How can a few antibody loops grip a helical surface where charged side chains lie right beside hydrophobic ones? Covering a leucine is usually favorable, but covering a glutamate strips away water that the binder must replace with polar partners. This is the problem posed by a site on an acetyltransferase from Synechococcales, whose sequence here may be a single domain. All the structures and binding effects described are inferred by computation, and none has been observed in an experiment.

The target: MTEQTSQAPSIEELIETITELTAYRERLFDDVVGLGKKLRLSQKKIDATIKEHPELTRIDEILTQLKLQRDTQESQA

The starting nanobody: EVQLVESGGGLVQTGGSLRLSCTASGSLLSFSYAGWYRQVPGTQYELVAGIRFSGRTKYEDSVKGRFTISRDNAKNTLYLQMNSLKPEDTGMYYCAGRNILLGSTSWGQGTQVTVSS

Folding the sequences together gives this model.
């Protein structure tokens, strides 16, 4: 309700954010693969780039935490 | 907690341009939504432009076509390009972002934009 909440987004905000971030991850993944193919990198190099990609790694960490928060709130509702 | 620092404000004549920057002390991806807000003294804050995780943007009607929000996730920096400035654009401009994991909103301290005729 307040603009300065320090905790607990609504379950609807969590679900919307998970959906949006998942779609963004898919686009970023496709962009990384596409650039690798355009530059004619080997598949091994493309896979290494994906595995070591700092933005993809950060997104996966955030998604894990958001899903845990969603599951926790659902078990209490 | 991610801190936000704005820069690029100043005095400009009508019709001029400014580019505001907002640098985050950590990842911009910590924010599900980030944007620029402004306040003319004696008024409430209004959204000027916003950008979501997905890159989707939203603009206040009065700035559409003149202002462009963008970001550089590698530099953790949010930008507002302001063209064709008008005196009514004068105000304090703030960068803000919603950190959904912490359930909080982070605000910068603001940068003054003054548009003279």
């Amino acid at each position: 309700m307040t603009e300065q909440t320090s905790q607990a987004p609504s379950i609807e905000e969590l679900i919307e954010t998970i959906t949006e971030l998942t779609a963004y991850r898919e686009r970023l993944f496709d962009d990384v693969v596409g650039l690798g193919k355009k530059l004619r990198l080997s598949q091994k190099k493309i896979d290494a780039t994906i595995k070591e990609h700092p933005e993809l790694t950060r997104i996966d960490e955030i998604l894990t935490q958001l899903k845990l928060q969603r599951d926790t709130q659902e078990s209490q509702a | 907690e991610v801190q936000l620092v704005e820069s690029g404000g100043g005095l400009v004549q009508t019709g001029g341009s400014l580019r505001l920057s907002c640098t985050a002390s950590g990842s911009l991806l910590s924010f599900s939504y980030a944007g620029w807000y402004r306040q003319v003294p004696g008024t409430q804050y209004e959204l000027v432009a916003g950008i979501r995780f997905s890159g989707r943007t939203k603009y206040e009607d009065s700035v559409k076509g003149r202002f462009t929000i963008s970001r550089d996730n590698a530099k953790n920096t949010l930008y507002l390009q302001m063209n064709s400035l008008k005196p009514e654009d004068t105000g304090m401009y703030y960068c803000a972002g919603r950190n959904i994991l912490l359930g909080s909103t982070s605000w910068g301290q603001g940068t003054q934009v003054t548009v003279s005729s």

Numbering runs sequentially along each chain and follows no antibody scheme. In the starting binder's CDR1, L29 rests against target E55, and S30 hydrogen-bonds to target R58. In CDR2, R52, F53 and S54 gather around target E20. In CDR3, R98 pairs with target E13, while I100 and L101 both lie against target L66. Every mutant is built on the best design so far, called the template, and compared with it.

The first mutant combines S32->A in CDR1, S54->V and G55->Y in CDR2, and L102->F in CDR3. Predicted binding is essentially unchanged. Of the original residues, only S54 is well engaged, with a hydrogen bond to target E20 and another, involving backbone, to target R27. Valine has no hydroxyl to offer, but the mutant cannot be placed reliably, so it is unclear whether losses and gains cancel. The template stays.

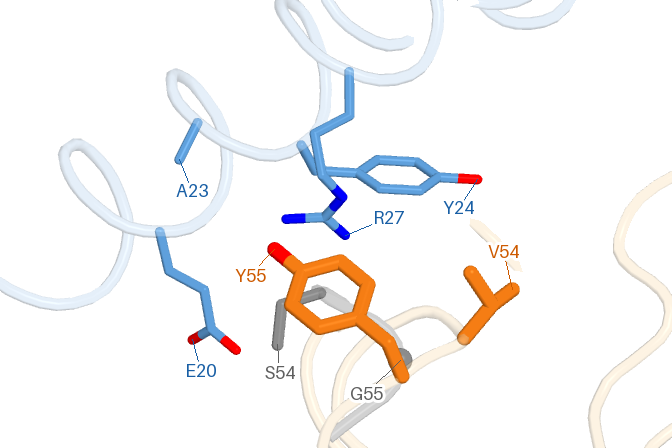
S54->V and G55->Y laid onto the earlier design's pose, with old side chains gray, new ones orange, and target E20, A23, Y24 and R27 blue. Here and below, any dashes link polar atoms that lie close in one sampled model; some don't hold up in repeat predictions, and the text doesn't count them.

Pairing L101->F with S104->T, both in CDR3, gives a better predicted binder. L101 lies against target Q65 and L66; phenylalanine keeps both, reaches target I62 and adds a backbone hydrogen bond with target Q69, although binder I100 loses contact with target P9 and E13. Residue 104 only grazes the target's N-terminal loop before and after. The larger ring plausibly covers the helix better, but the two mutations are not tested apart. Both enter the template.

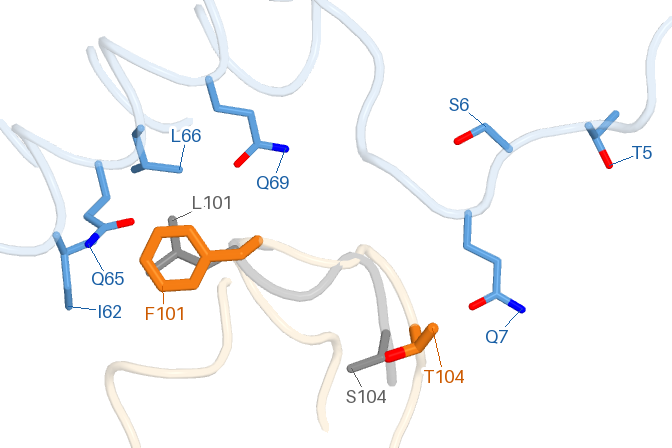
L101->F and S104->T, with target T5, S6, Q7, I62, Q65, L66 and Q69.

With R52->K in CDR2, the nanobody is predicted to bind more weakly. The arginine leans on target E20 and forms a salt bridge with it. Lysine keeps the charge but has less reach and fewer hydrogen-bond donors, which may matter in this template, though the mutant has no dependable pose to confirm it. R52 stays.

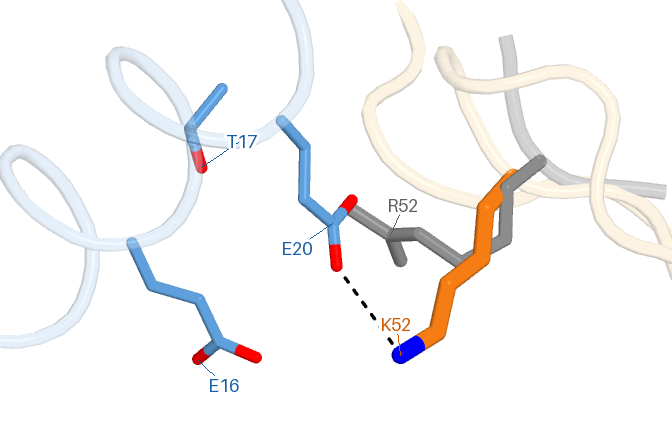
R52->K, with target E16, T17 and E20.

A mutant carrying L29->N, R52->H, S54->K and F101->T changes all three loops, and the modelled interface deteriorates sharply. In the template, L29 contacts target E55, R52 and S54 bond to target E20, and F101 covers target I62, Q65 and L66. No clear binding mode emerges for the mutant. Making two hydrophobic residues polar while disturbing both partners of a glutamate offers several explanations, and none can be singled out. The set is discarded.

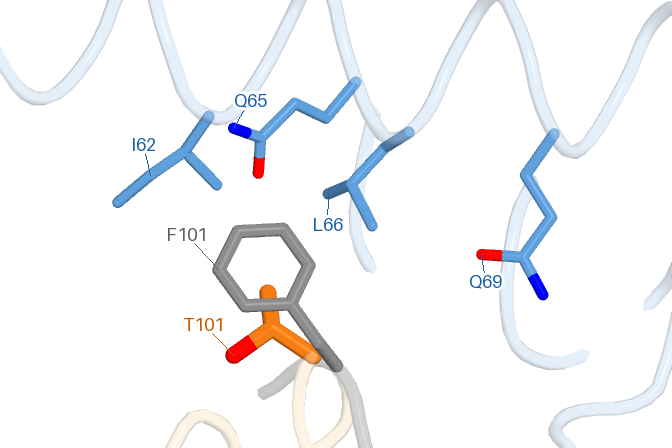
F101->T, with target I62, Q65, L66 and Q69.

Next come S32->N and A34->L in CDR1, together with L102->T and T104->I in CDR3. The modelled interface improves. Residue 32 trades a faint contact with target E13 for one with target T17, residue 34 has no consistent partner on the target, and residues 102 and 104 still skim the loop around target Q7. These contacts do not explain the gain, which belongs to the group as a whole. All four are carried forward.

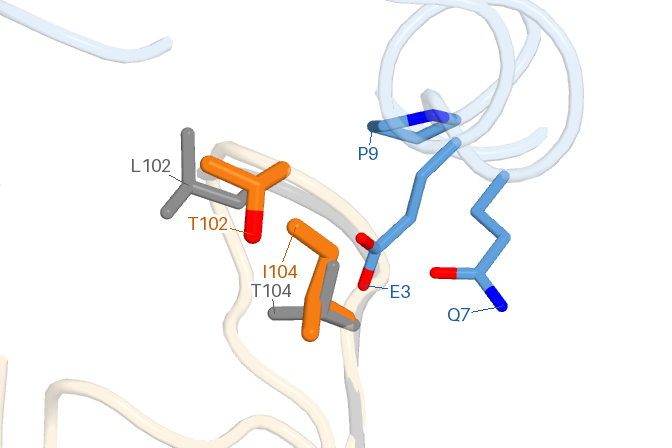
L102->T and T104->I, with target E3, Q7 and P9.

Combining F53->L and S54->H in CDR2 with R98->S and I104->L in CDR3 yields a far poorer predicted binder. The mutations remove the ring lying on target T17, E20 and L21, the hydroxyl beside target E20, and the charge paired with target E13. The change at 104 is peripheral by comparison. Any of these losses could matter, and the mutant's placement is too uncertain to separate them. None is kept.

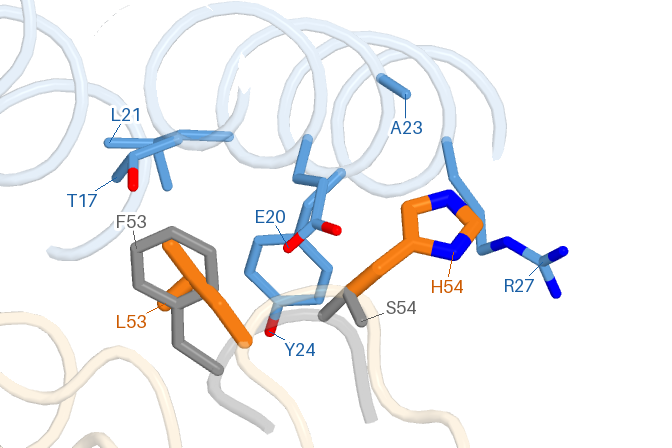
F53->L and S54->H, with target T17, E20, L21, A23, Y24 and R27.

On its own, F101->R in CDR3 is expected to hurt greatly. In this template the phenylalanine sits on target Q65 and L66, whereas the arginine mutant finds no convincing fit. Arginine is also large, so size alone seems insufficient: a charged group is probably costly to bury against a leucine. F101 remains.

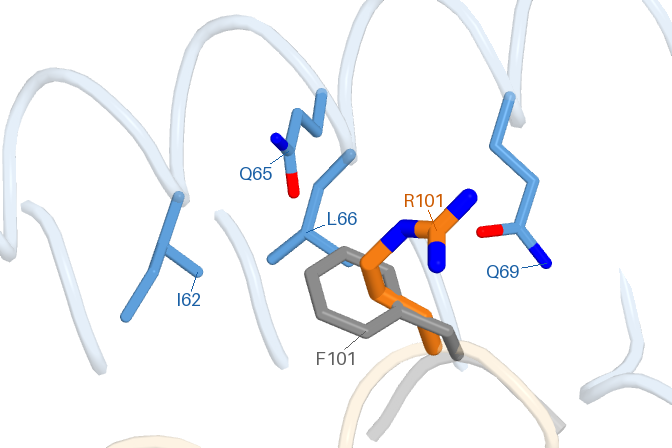
F101->R, with target I62, Q65, L66 and Q69.

One residue along, the T102->I mutant is predicted to bind more weakly. Threonine and isoleucine both brush target Q7, A8 and P9, so the contacts offer no explanation. Both side chains are beta-branched, and the smaller, more polar one may simply suit the rim of the interface better. The template keeps T102.

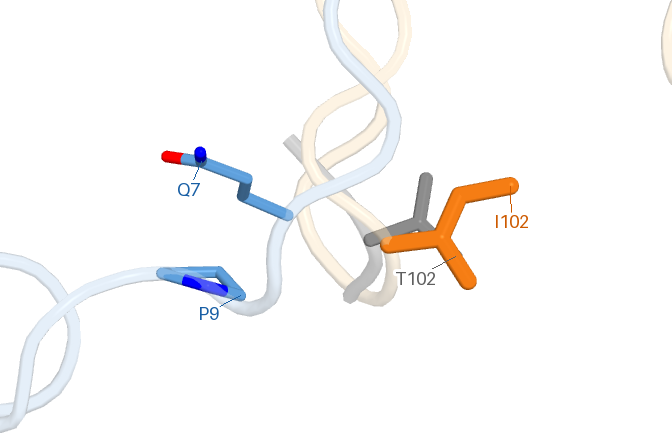
T102->I, with target Q7 and P9.

Also in CDR3, I104->P makes a poorer predicted binder. Either residue has only a glancing contact with target Q7. The cause may lie within the binder, since proline restricts the backbone and removes an amide hydrogen, which could alter the shape of the loop. I104 is retained.

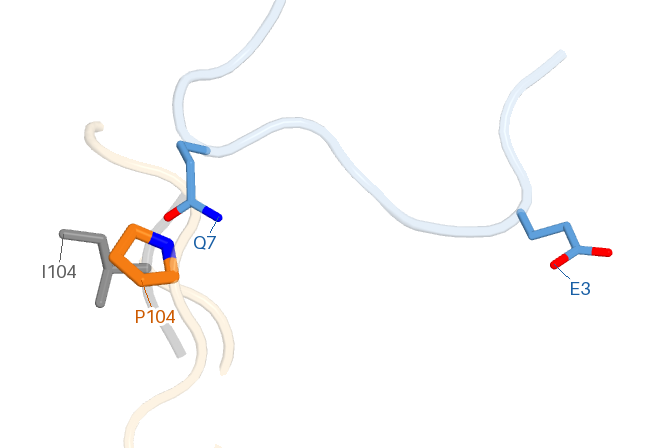
I104->P, with target E3 and Q7.

When CDR1 receives L29->A, the modelled interface deteriorates severely. The leucine now rests against target E55 and I59, and with alanine the complex has no well-defined arrangement. A methyl group probably cannot span the distance to that helix. Because this mutation comes alone, it is direct evidence that the prediction depends on the side chain of L29, which stays.

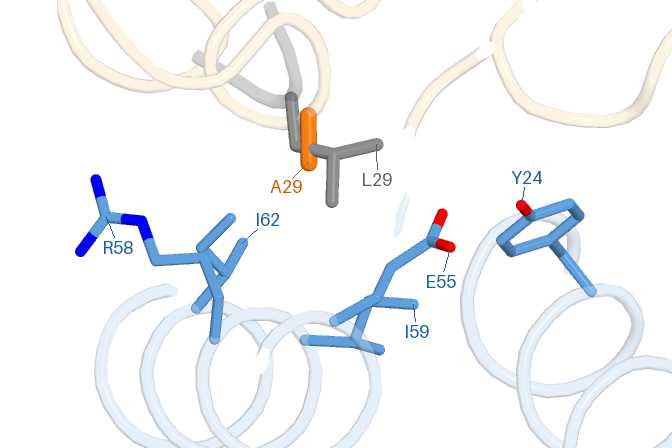
L29->A, with target Y24, E55, R58, I59 and I62.

The CDR3 mutant R98->I is predicted to bind far more weakly. Arginine forms a salt bridge with target E13, which isoleucine cannot do, and the mutant's position on the target is uncertain. The likely lesson is that this acidic spot needs a charged partner and that hydrophobic bulk is no substitute. This also fits the earlier group containing R98->S. The mutation is dropped.

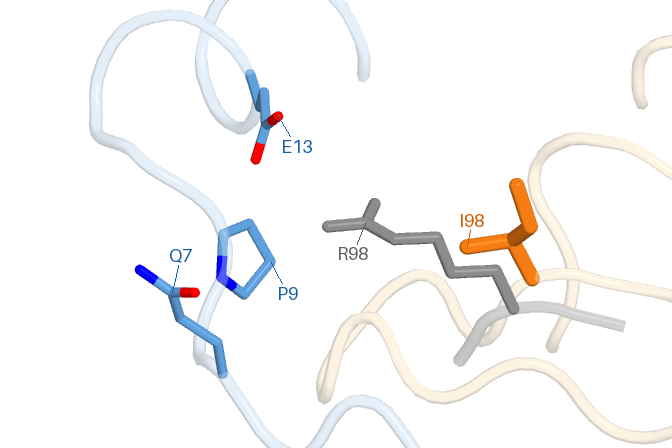
R98->I, with target Q7, P9 and E13.

Back at position 101, F101->A produces a much poorer predicted binder. Alanine removes the ring that covers target Q65 and L66, and no trustworthy pose remains. Unlike arginine, it introduces no charge, so losing the hydrophobic surface appears to be damaging in itself. The template is unchanged.

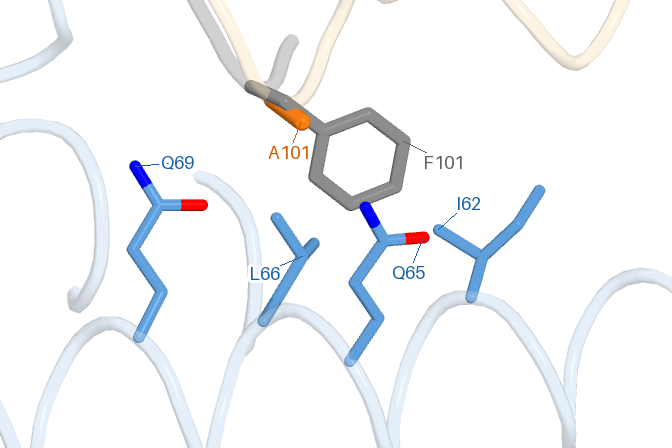
F101->A, with target I62, Q65, L66 and Q69.

In CDR1, S30->L is expected to help. By this stage the serine only grazes target R58, and leucine does no more. The differences appear nearby: binder L29 gains contact with target R58 and I62, and binder N32 gains a hydrogen bond to target E20. The mutation may therefore act indirectly, by adjusting how the loop sits, which is a reason to inspect a residue's neighbors too. L30 joins the template.

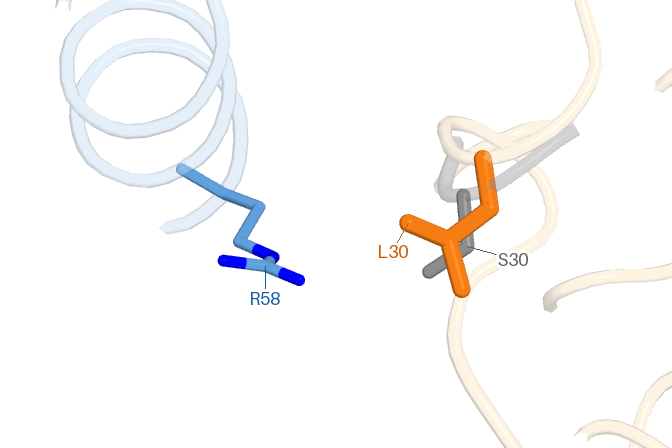
S30->L, with target R58.

R52->K is now made in CDR2 of this updated template, and the mutant is predicted to bind more tightly. Here arginine forms salt bridges with target E16 and E20; lysine keeps the first and merely rests against E20. Around it, binder S54 gains a backbone hydrogen bond with target E20, binder N32 exchanges its hydrogen bond to that glutamate for packing, and binder L29 reaches target Y24. The same mutation was unfavorable earlier, so its effect seems to depend on the intervening changes, perhaps through how the loops share target E20. K52 is adopted.

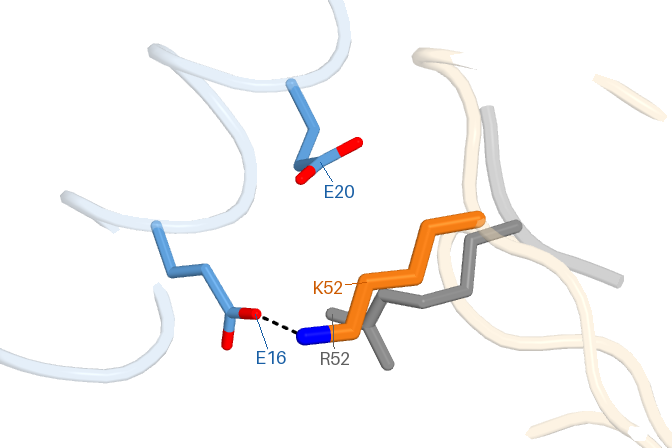
R52->K, with target E16 and E20.

With N32->F in CDR1, the modelled interface deteriorates greatly. Asparagine fits against target T17 and E20, while phenylalanine retains only T17. Binder L29 loses target Y24 and I62, and binder S54 loses its backbone bond with target E20. New contacts, from S54 to that glutamate and from framework N73 to target E55, evidently do not compensate. The ring may be too bulky here, shifting the binder on the helices. N32 stays.

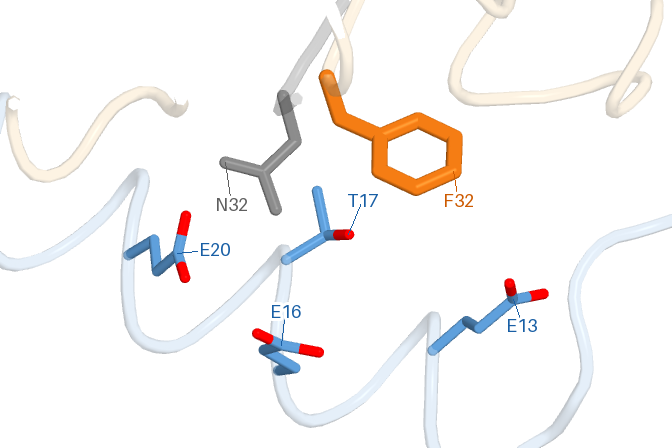
N32->F, with target E13, E16, T17 and E20.

In CDR2, F53->V gives a far poorer predicted binder. Phenylalanine spans target E20 and L21, but valine reaches only L21. Binder L29 also loses target Y24, I59 and I62, while binder S54 and N73 gain the same contacts as in the previous mutant. This suggests that the ring helps seat the neighboring loop as well as covering its own patch. F53 is kept.

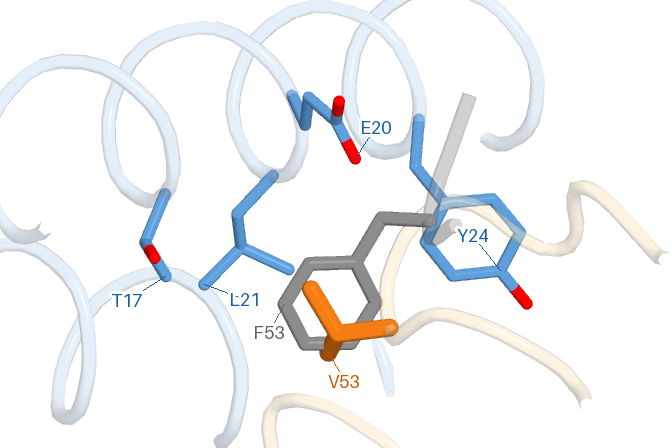
F53->V, with target T17, E20, L21 and Y24.

The best design overall carries S30->L, S32->N, A34->L, R52->K, L101->F, L102->T and S104->I. It is a far better predicted binder than the starting nanobody, and its interface is modelled with confidence.

Its sequence: EVQLVESGGGLVQTGGSLRLSCTASGSLLLFNYLGWYRQVPGTQYELVAGIKFSGRTKYEDSVKGRFTISRDNAKNTLYLQMNSLKPEDTGMYYCAGRNIFTGITSWGQGTQVTVSS

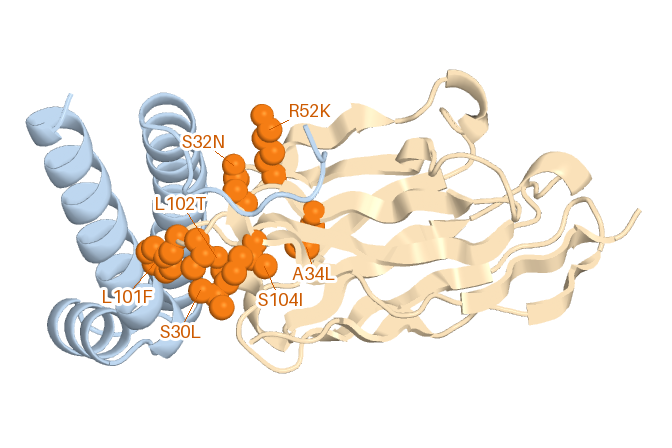
The whole final complex, with the target pale blue, the binder pale orange, and side chains that differ from the start as orange spheres.

Against this target, the predictions favor substantial hydrophobic side chains from all three loops. Binder L29 lies among target Y24, R58, I59 and I62; binder F53 covers target E20 and L21; and binder F101 covers target I62, Q65 and L66. Binder I100, which is never varied, links target T17 and L66. Alongside these, the predictions favor positive or polar partners for the target's glutamates: R98 for target E13, K52 for target E16, and the compact N32 and S54 around target E20. Whether lysine or arginine serves better at 52 depends on the rest of the binder. At the rim, the preferred design has L30, T102 and I104, although they make little direct contact.

The changes to avoid in the binder, according to the same predictions, are shrinking the side chains at 29, 53 or 101, putting a positive charge at 101, removing the one at 98, crowding 32 with an aromatic ring, and placing isoleucine at 102 or proline at 104.